Interface mutations in a nanobody modelled against a RelE/StbE family toxin

The starting design was a 114-residue nanobody that sat against a largely helical face of a bacterial type II toxin-antitoxin mRNA interferase of the RelE/StbE family. Every structure and binding outcome described here was predicted by computation, and none was measured.

Target sequence: MKTRVSIAKKAEKSLNKIPKHILIQFDLWVEIIETDGLKSMQKVKGYRDHALKGERKGQRSSSLSKSWRVIYQLNEVTNQLTVEVLEVNHHEYKK

Starting nanobody sequence: QVQLVETGGGLVQPGGSLRLSCTASGFTFSARFMTWYRQAPGKQRELVAVIGLSNSYTNYTDSVRGRFTISRDNTKNMVYLQMNSLKPEDTAVYYCNVYTGSSWGQGTQVTVSS

A model of the two together, with the target as the first chain:
Amino acid sequence: MKTRVSIAKKAEKSLNKIPKHILIQFDLWVEIIETDGLKSMQKVKGYRDHALKGERKGQRSSSLSKSWRVIYQLNEVTNQLTVEVLEVNHHEYKK
Amino acid sequence: QVQLVETGGGLVQPGGSLRLSCTASGFTFSARFMTWYRQAPGKQRELVAVIGLSNSYTNYTDSVRGRFTISRDNTKNMVYLQMNSLKPEDTAVYYCNVYTGSSWGQGTQVTVSS
Repeated sequence: MKTRVSIAKKAEKSLNKIPKHILIQFDLWVEIIETDGLKSMQKVKGYRDHALKGERKGQRSSSLSKSWRVIYQLNEVTNQLTVEVLEVNHHEYKK
Repeated sequence: QVQLVETGGGLVQPGGSLRLSCTASGFTFSARFMTWYRQAPGKQRELVAVIGLSNSYTNYTDSVRGRFTISRDNTKNMVYLQMNSLKPEDTAVYYCNVYTGSSWGQGTQVTVSS
């Protein structure tokens, strides 16, 4: 199954404004998914990948740092999994 | 499979200009940062420029800042390096890649000599 990453317009706008070291971590996150697959990315403990609840049910989160998150959803059609990046957000660290 | 094809190199006098092109395939080009590297004879490959997902994010090694401009066209899966005010020390084989990539093209030779 081939896994592709797509980037929604909102996420692209956010990526143009985030710190360089977070953009580098995002690029590595994409590489792992497209080269080794989604499950391989999810096994990286530092990403703390997990399903979201409530208004974001059906979406997932991965951590690029202690304070930056990638929000994404999955679409699977005939032997192709698409990881659609919906948002890249700065998370409140005081909680 | 990842394929990267660099073109646009050549022989040029100091002070001259060249425009390098890179055609990329085998990955989701629009989701990846792209880079130019160069390797002079007997030296390690070095980073020259980085471009983010659009032309809004660029960065350069100090020795080329102000003289080189990286850009991309996501509709054509292409990345470019505009090289102005070329110096003999810019002589090298130039390579493009994704930022974290390990697959390399043949590169394109740039020779700057008086």

With residues numbered sequentially along each chain, the nanobody's CDR1 placed T28 in hydrogen-bonding range of target E34, A31 against target I7, R32 beside target D27 and E31, and F33 on target L23 and D27. In CDR2, L53 lay on target I7 and L15, S54 hydrogen-bonded to target N16, and Y57 rested on target K20 and L23. In CDR3, Y99 and T100 met target I24 and L28, respectively. All mutations were in the nanobody, and each variant was built on and compared with the template, the best design up to that point.

A31M weakened predicted binding. The alanine had fitted against I7 on a target strand, whereas the methionine variant could not be placed reliably. The longer side chain may have lacked room there.

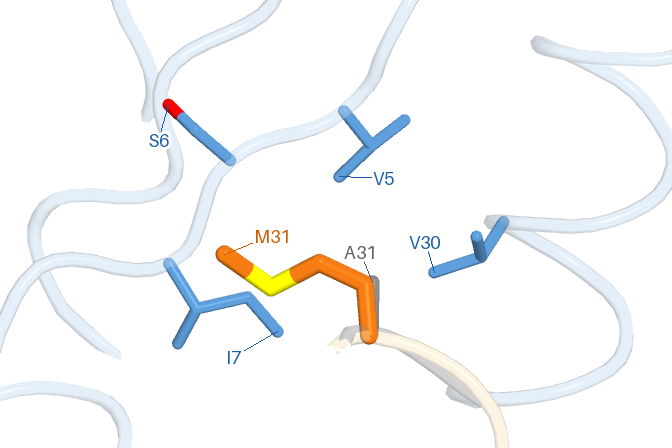
A31M laid onto the template's pose near target V5, S6, I7 and V30, with the old side chain gray, the new one orange and target residues blue. The close-ups each come from a single predicted structure, whose polar contacts are dashed; the discussion ignores those that don't recur across predictions.

With R32K, computed binding went down. Arginine had formed salt bridges with target D27 and E31 while lying against V30 and E31, and lysine gave no dependable pose. Positive charge alone was apparently insufficient, perhaps because lysine lacks the broad guanidinium group that can span neighboring carboxylates.

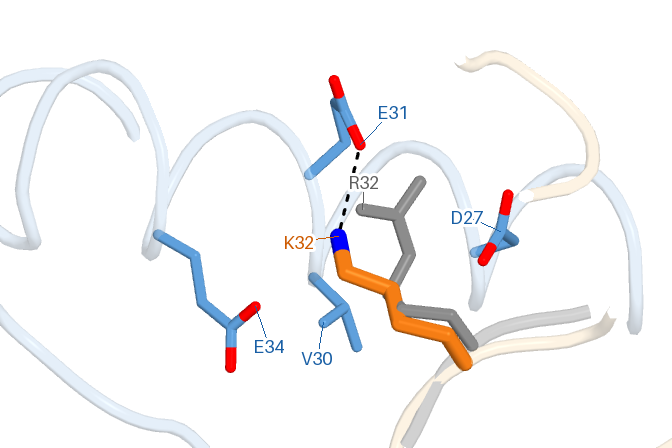
R32K with target D27, V30, E31 and E34.

R32H also made the modelled interaction weaker, and its placement was uncertain. Histidine is shorter than arginine and mostly neutral, so it probably could not sustain the salt bridges to the target's acidic helix.

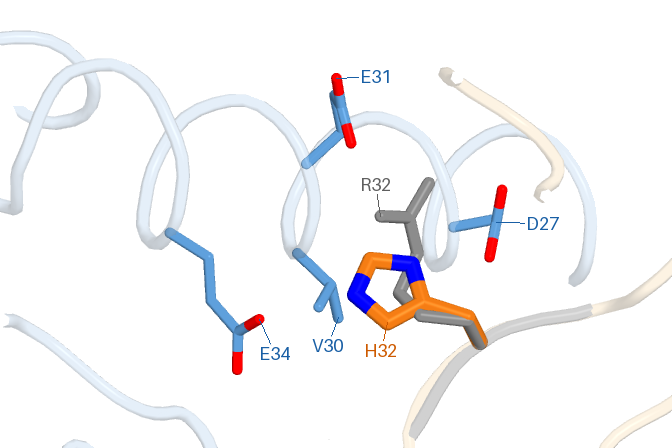
R32H on the template's pose, near target D27, V30, E31 and E34.

Predicted binding was weaker for F33W/Y99F. The pair enlarged the ring lying on target L23 and D27 and removed the hydroxyl from the ring on target I24. No trustworthy pose emerged, and the effects of the two mutations could not be separated.

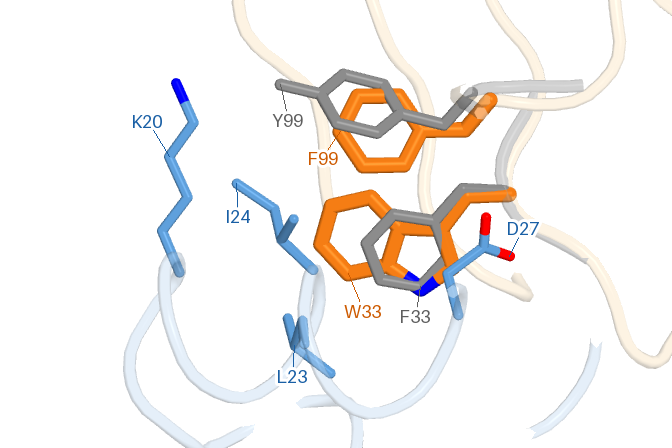
F33W/Y99F on the template's pose, near target K20, L23, I24 and D27.

F27S, in CDR1, lowered computed binding and left the pose unresolved. The phenylalanine had only grazed target E34, so direct contacts offered little explanation. It may instead have supported the shape of the loop.

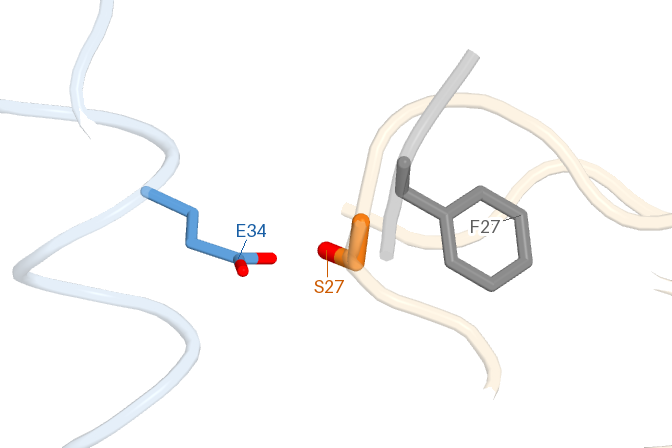
F27S beside target E34.

The modelled interaction got weaker with R32H/L53F, for which no reliable arrangement was found. The variant replaced the salt-bridging arginine and put an aromatic ring where leucine had met target I7 and L15. Since R32H was unfavorable alone, the result said little about L53F.

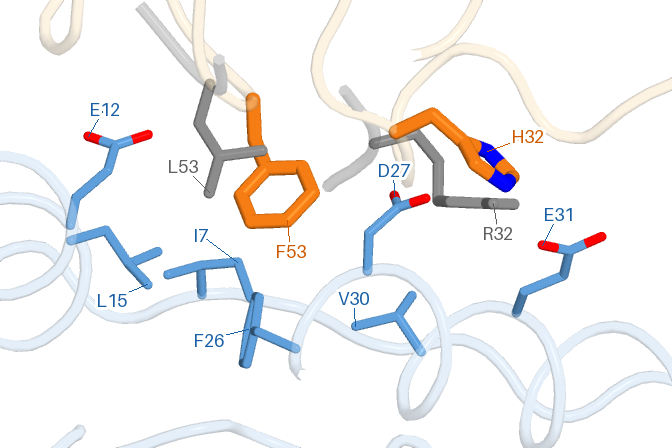
R32H/L53F with target I7, E12, L15, F26, D27, V30 and E31.

F33Y reduced predicted binding. Phenylalanine had lain against target L23 and D27, with a backbone hydrogen bond to D27, but the tyrosine variant had no well-defined pose. This partly hydrophobic site may have accommodated the added hydroxyl poorly.

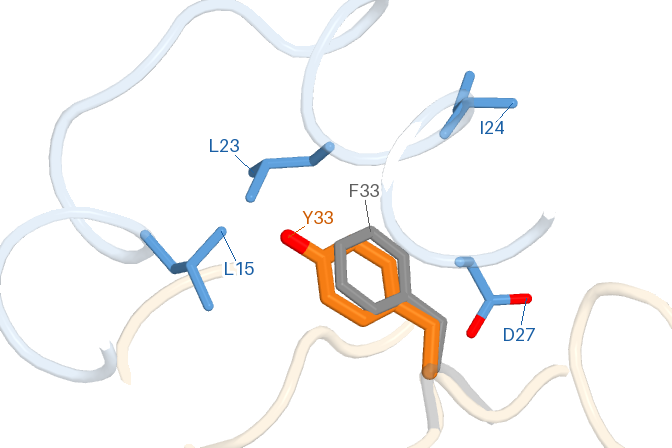
F33Y on the template's pose, near target L15, L23, I24 and D27.

For R32H/S54L, computed binding fell, again without a credible pose. Leucine cannot make the side-chain hydrogen bond that serine had offered target N16, but the loss of the arginine could have accounted for the result by itself.

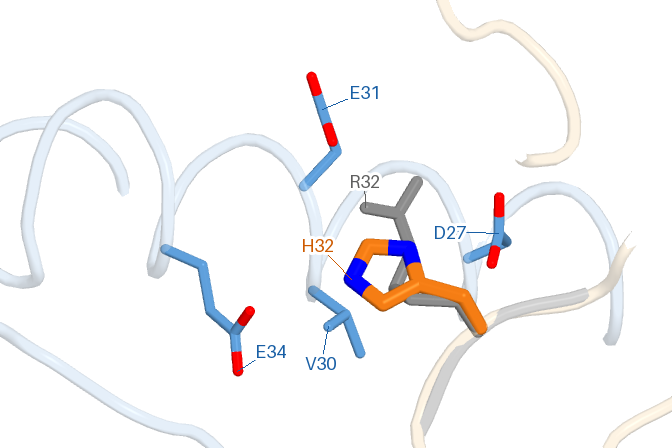
The R32H mutation of this variant on the template's pose, near target D27, V30, E31 and E34.

Y99L/T100S made predicted binding much stronger, and this variant became the template. Where tyrosine had contacted target I24, leucine lay against L23, I24 and D27 and hydrogen-bonded to D27 through its backbone. Where threonine had rested on target L28, serine contacted both D27 and L28, with backbone and side-chain hydrogen bonds to D27. Elsewhere, nanobody F33 gave up its backbone bond to D27 and reached target L15, while L53 and S54 gained packing and a hydrogen bond, respectively, with target E12. The smaller CDR3 side chains seemed together to let the loop settle closer to the helix.

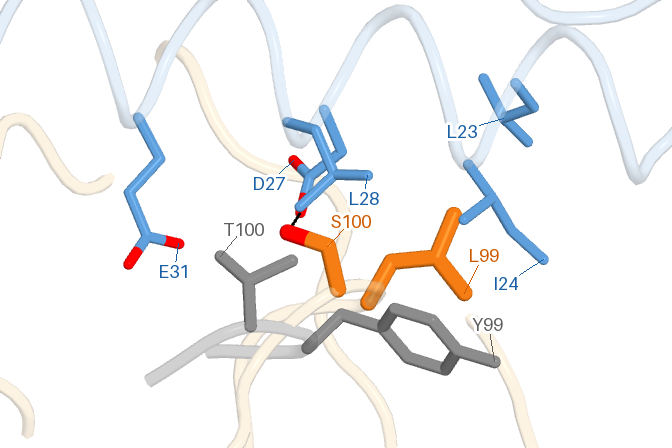
Y99L/T100S with target L23, I24, D27, L28 and E31.

With S54T/S100K, the modelled interaction became much weaker. The pose shifted, and lysine only brushed target L28 and E31, without serine's hydrogen bonds to D27. Threonine at 54 bonded to target N16 instead of E12. Nanobody F33 moved from target L15 toward I24 and D27, L53 left target I7, and T28 lost its backbone bond to target E34. A long side chain at 100 may have displaced CDR3, although either mutation could have contributed.

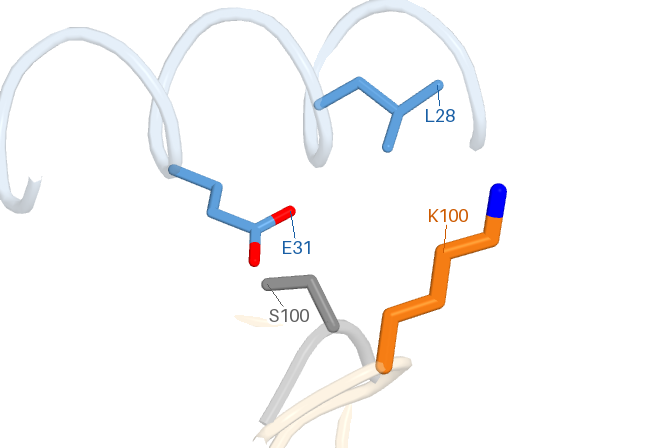
S100K near target L28 and E31, with the template laid onto the variant's pose.

Computed binding dropped sharply for T28R/F33L. Arginine replaced threonine's hydrogen bonds to target E34 with a salt bridge and bonded to the backbone of target V5, but it also pressed against the like-charged target R4. Leucine at 33 kept target L23, exchanged L15 for F26 and made a backbone bond to D27. Nanobody R32 lost target V30, and L99 lost its backbone bond to D27. The new contacts evidently did not offset the charge repulsion, the rearranged packing, or both.

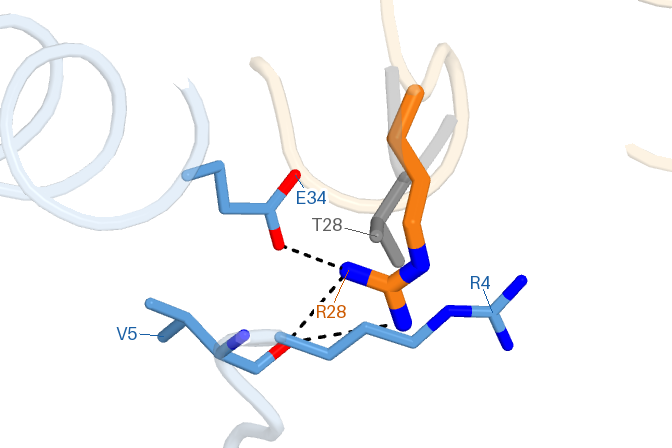
T28R with target R4, V5 and E34.

S100N left predicted binding far weaker, with no reliable placement. Although asparagine can form hydrogen bonds, its larger amide may not have fitted where serine had tucked against target D27 and L28.

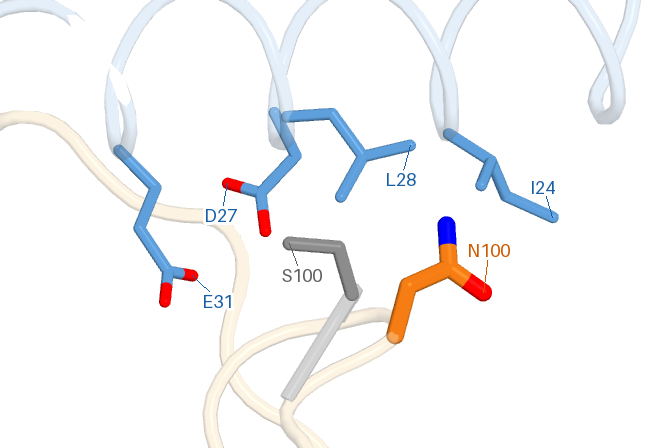
S100N on the template's pose, near target I24, D27, L28 and E31.

S56D, in CDR2, strengthened the modelled interaction and was carried forward into the template. Serine had made only glancing contact with target E12 and N16, and aspartate brought a negative charge close to E12. That would ordinarily be repulsive, so the contacts did not explain the gain.

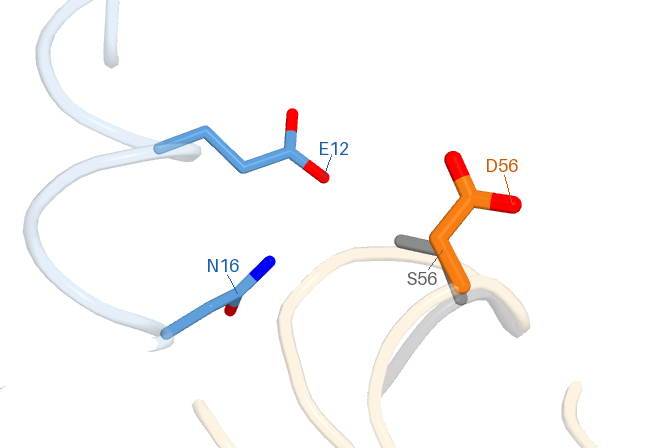
S56D with target E12 and N16.

With F33K, computed binding went down steeply and no convincing pose remained. Phenylalanine had covered target L15 and L23, and a charged amine was presumably a poor partner for these leucines.

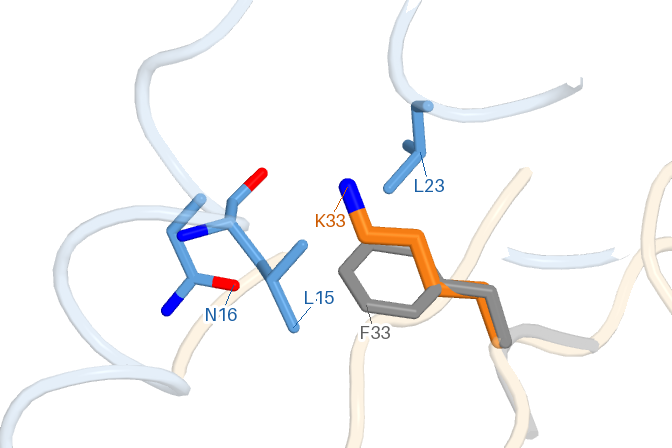
F33K on the template's pose, near target L15, N16 and L23.

R32E/G52S gave much weaker predicted binding, and the complex was poorly defined. Glutamate reversed the charge that had paired with target D27 and E31, a likely source of repulsion. The serine added a side chain in CDR2 where glycine had skimmed target N16, but its own effect was not isolated.

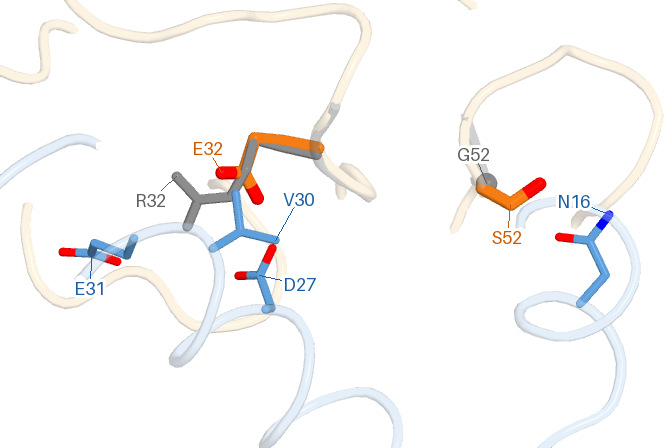
R32E/G52S on the template's pose, near target N16, D27, V30 and E31.

F33T greatly weakened the modelled interaction, leaving the nanobody's position uncertain. Small and polar, threonine probably could not cover target L15 and L23 as the phenyl ring had.

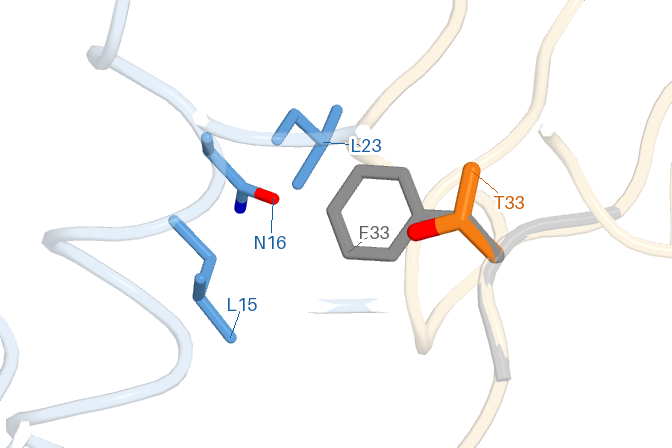
F33T on the template's pose, near target L15, N16 and L23.

Predicted binding was far weaker after T28A. Alanine preserved the backbone hydrogen bond to target E34 but lost the one from threonine's hydroxyl, suggesting that this small polar group helped anchor CDR1.

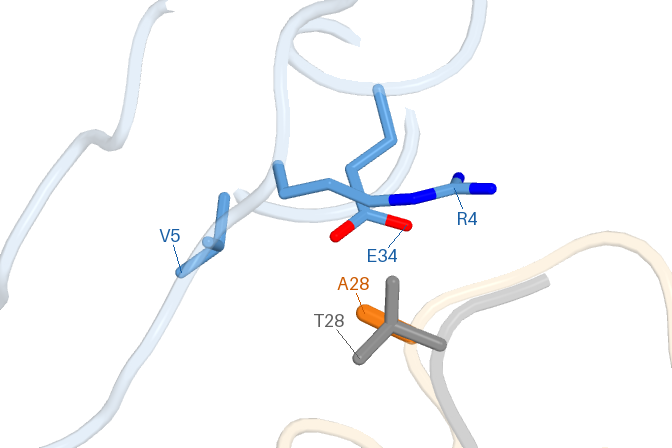
T28A with target R4, V5 and E34.

S100T, which restored the original residue, lowered computed binding. Threonine kept serine's hydrogen bonds to target D27 and its packing on D27 and L28, so the contacts did not account for the difference, though the extra methyl may have crowded the site. Because the starting threonine had lacked these bonds, their presence here suggested that L99 helped position the loop to make them.

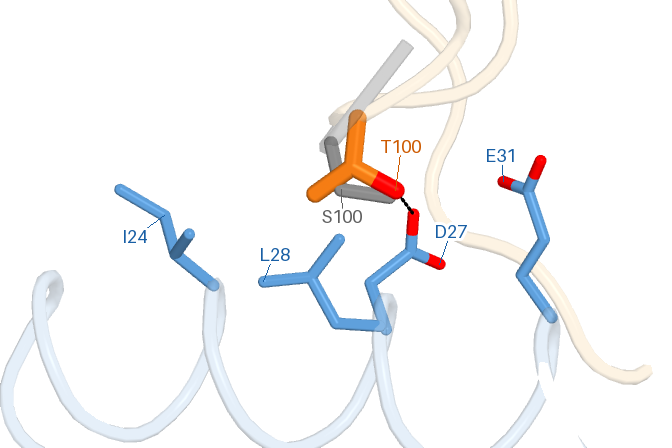
S100T with target I24, D27, L28 and E31.

The best design overall carried S56D/Y99L/T100S. Its predicted binding was much stronger than that of the starting design, although the modelled interface was only moderately certain.

Final nanobody sequence: QVQLVETGGGLVQPGGSLRLSCTASGFTFSARFMTWYRQAPGKQRELVAVIGLSNDYTNYTDSVRGRFTISRDNTKNMVYLQMNSLKPEDTAVYYCNVLSGSSWGQGTQVTVSS

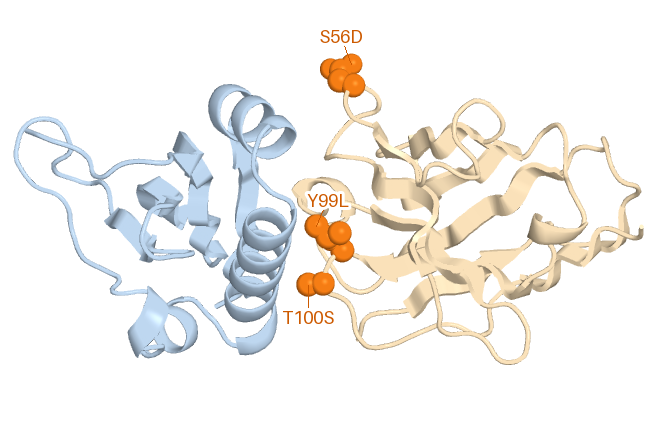
The final complex, with the target pale blue, the nanobody pale orange and the side chains that differ from the start as orange spheres.

Taken together, the predictions favored a binder that engaged both the acidic and the hydrophobic parts of the target's helical face. The acidic residues were best met by arginine at nanobody position 32, bridging target D27 and E31, threonine at 28, bonding to target E34, and serine at 100, bonding to D27. The hydrophobic surface suited phenylalanine at 33 on target L15 and L23, leucine at 99 on L23 and I24, and alanine at 31 on I7. In CDR2, aspartate at 56 was preferred for unclear reasons, while L53 and S54 met target E12 but were never varied alone. The predictions argued against replacing the nanobody's F27, R32 or T28, against polar or charged side chains at 33, and against added bulk at 31 or 100.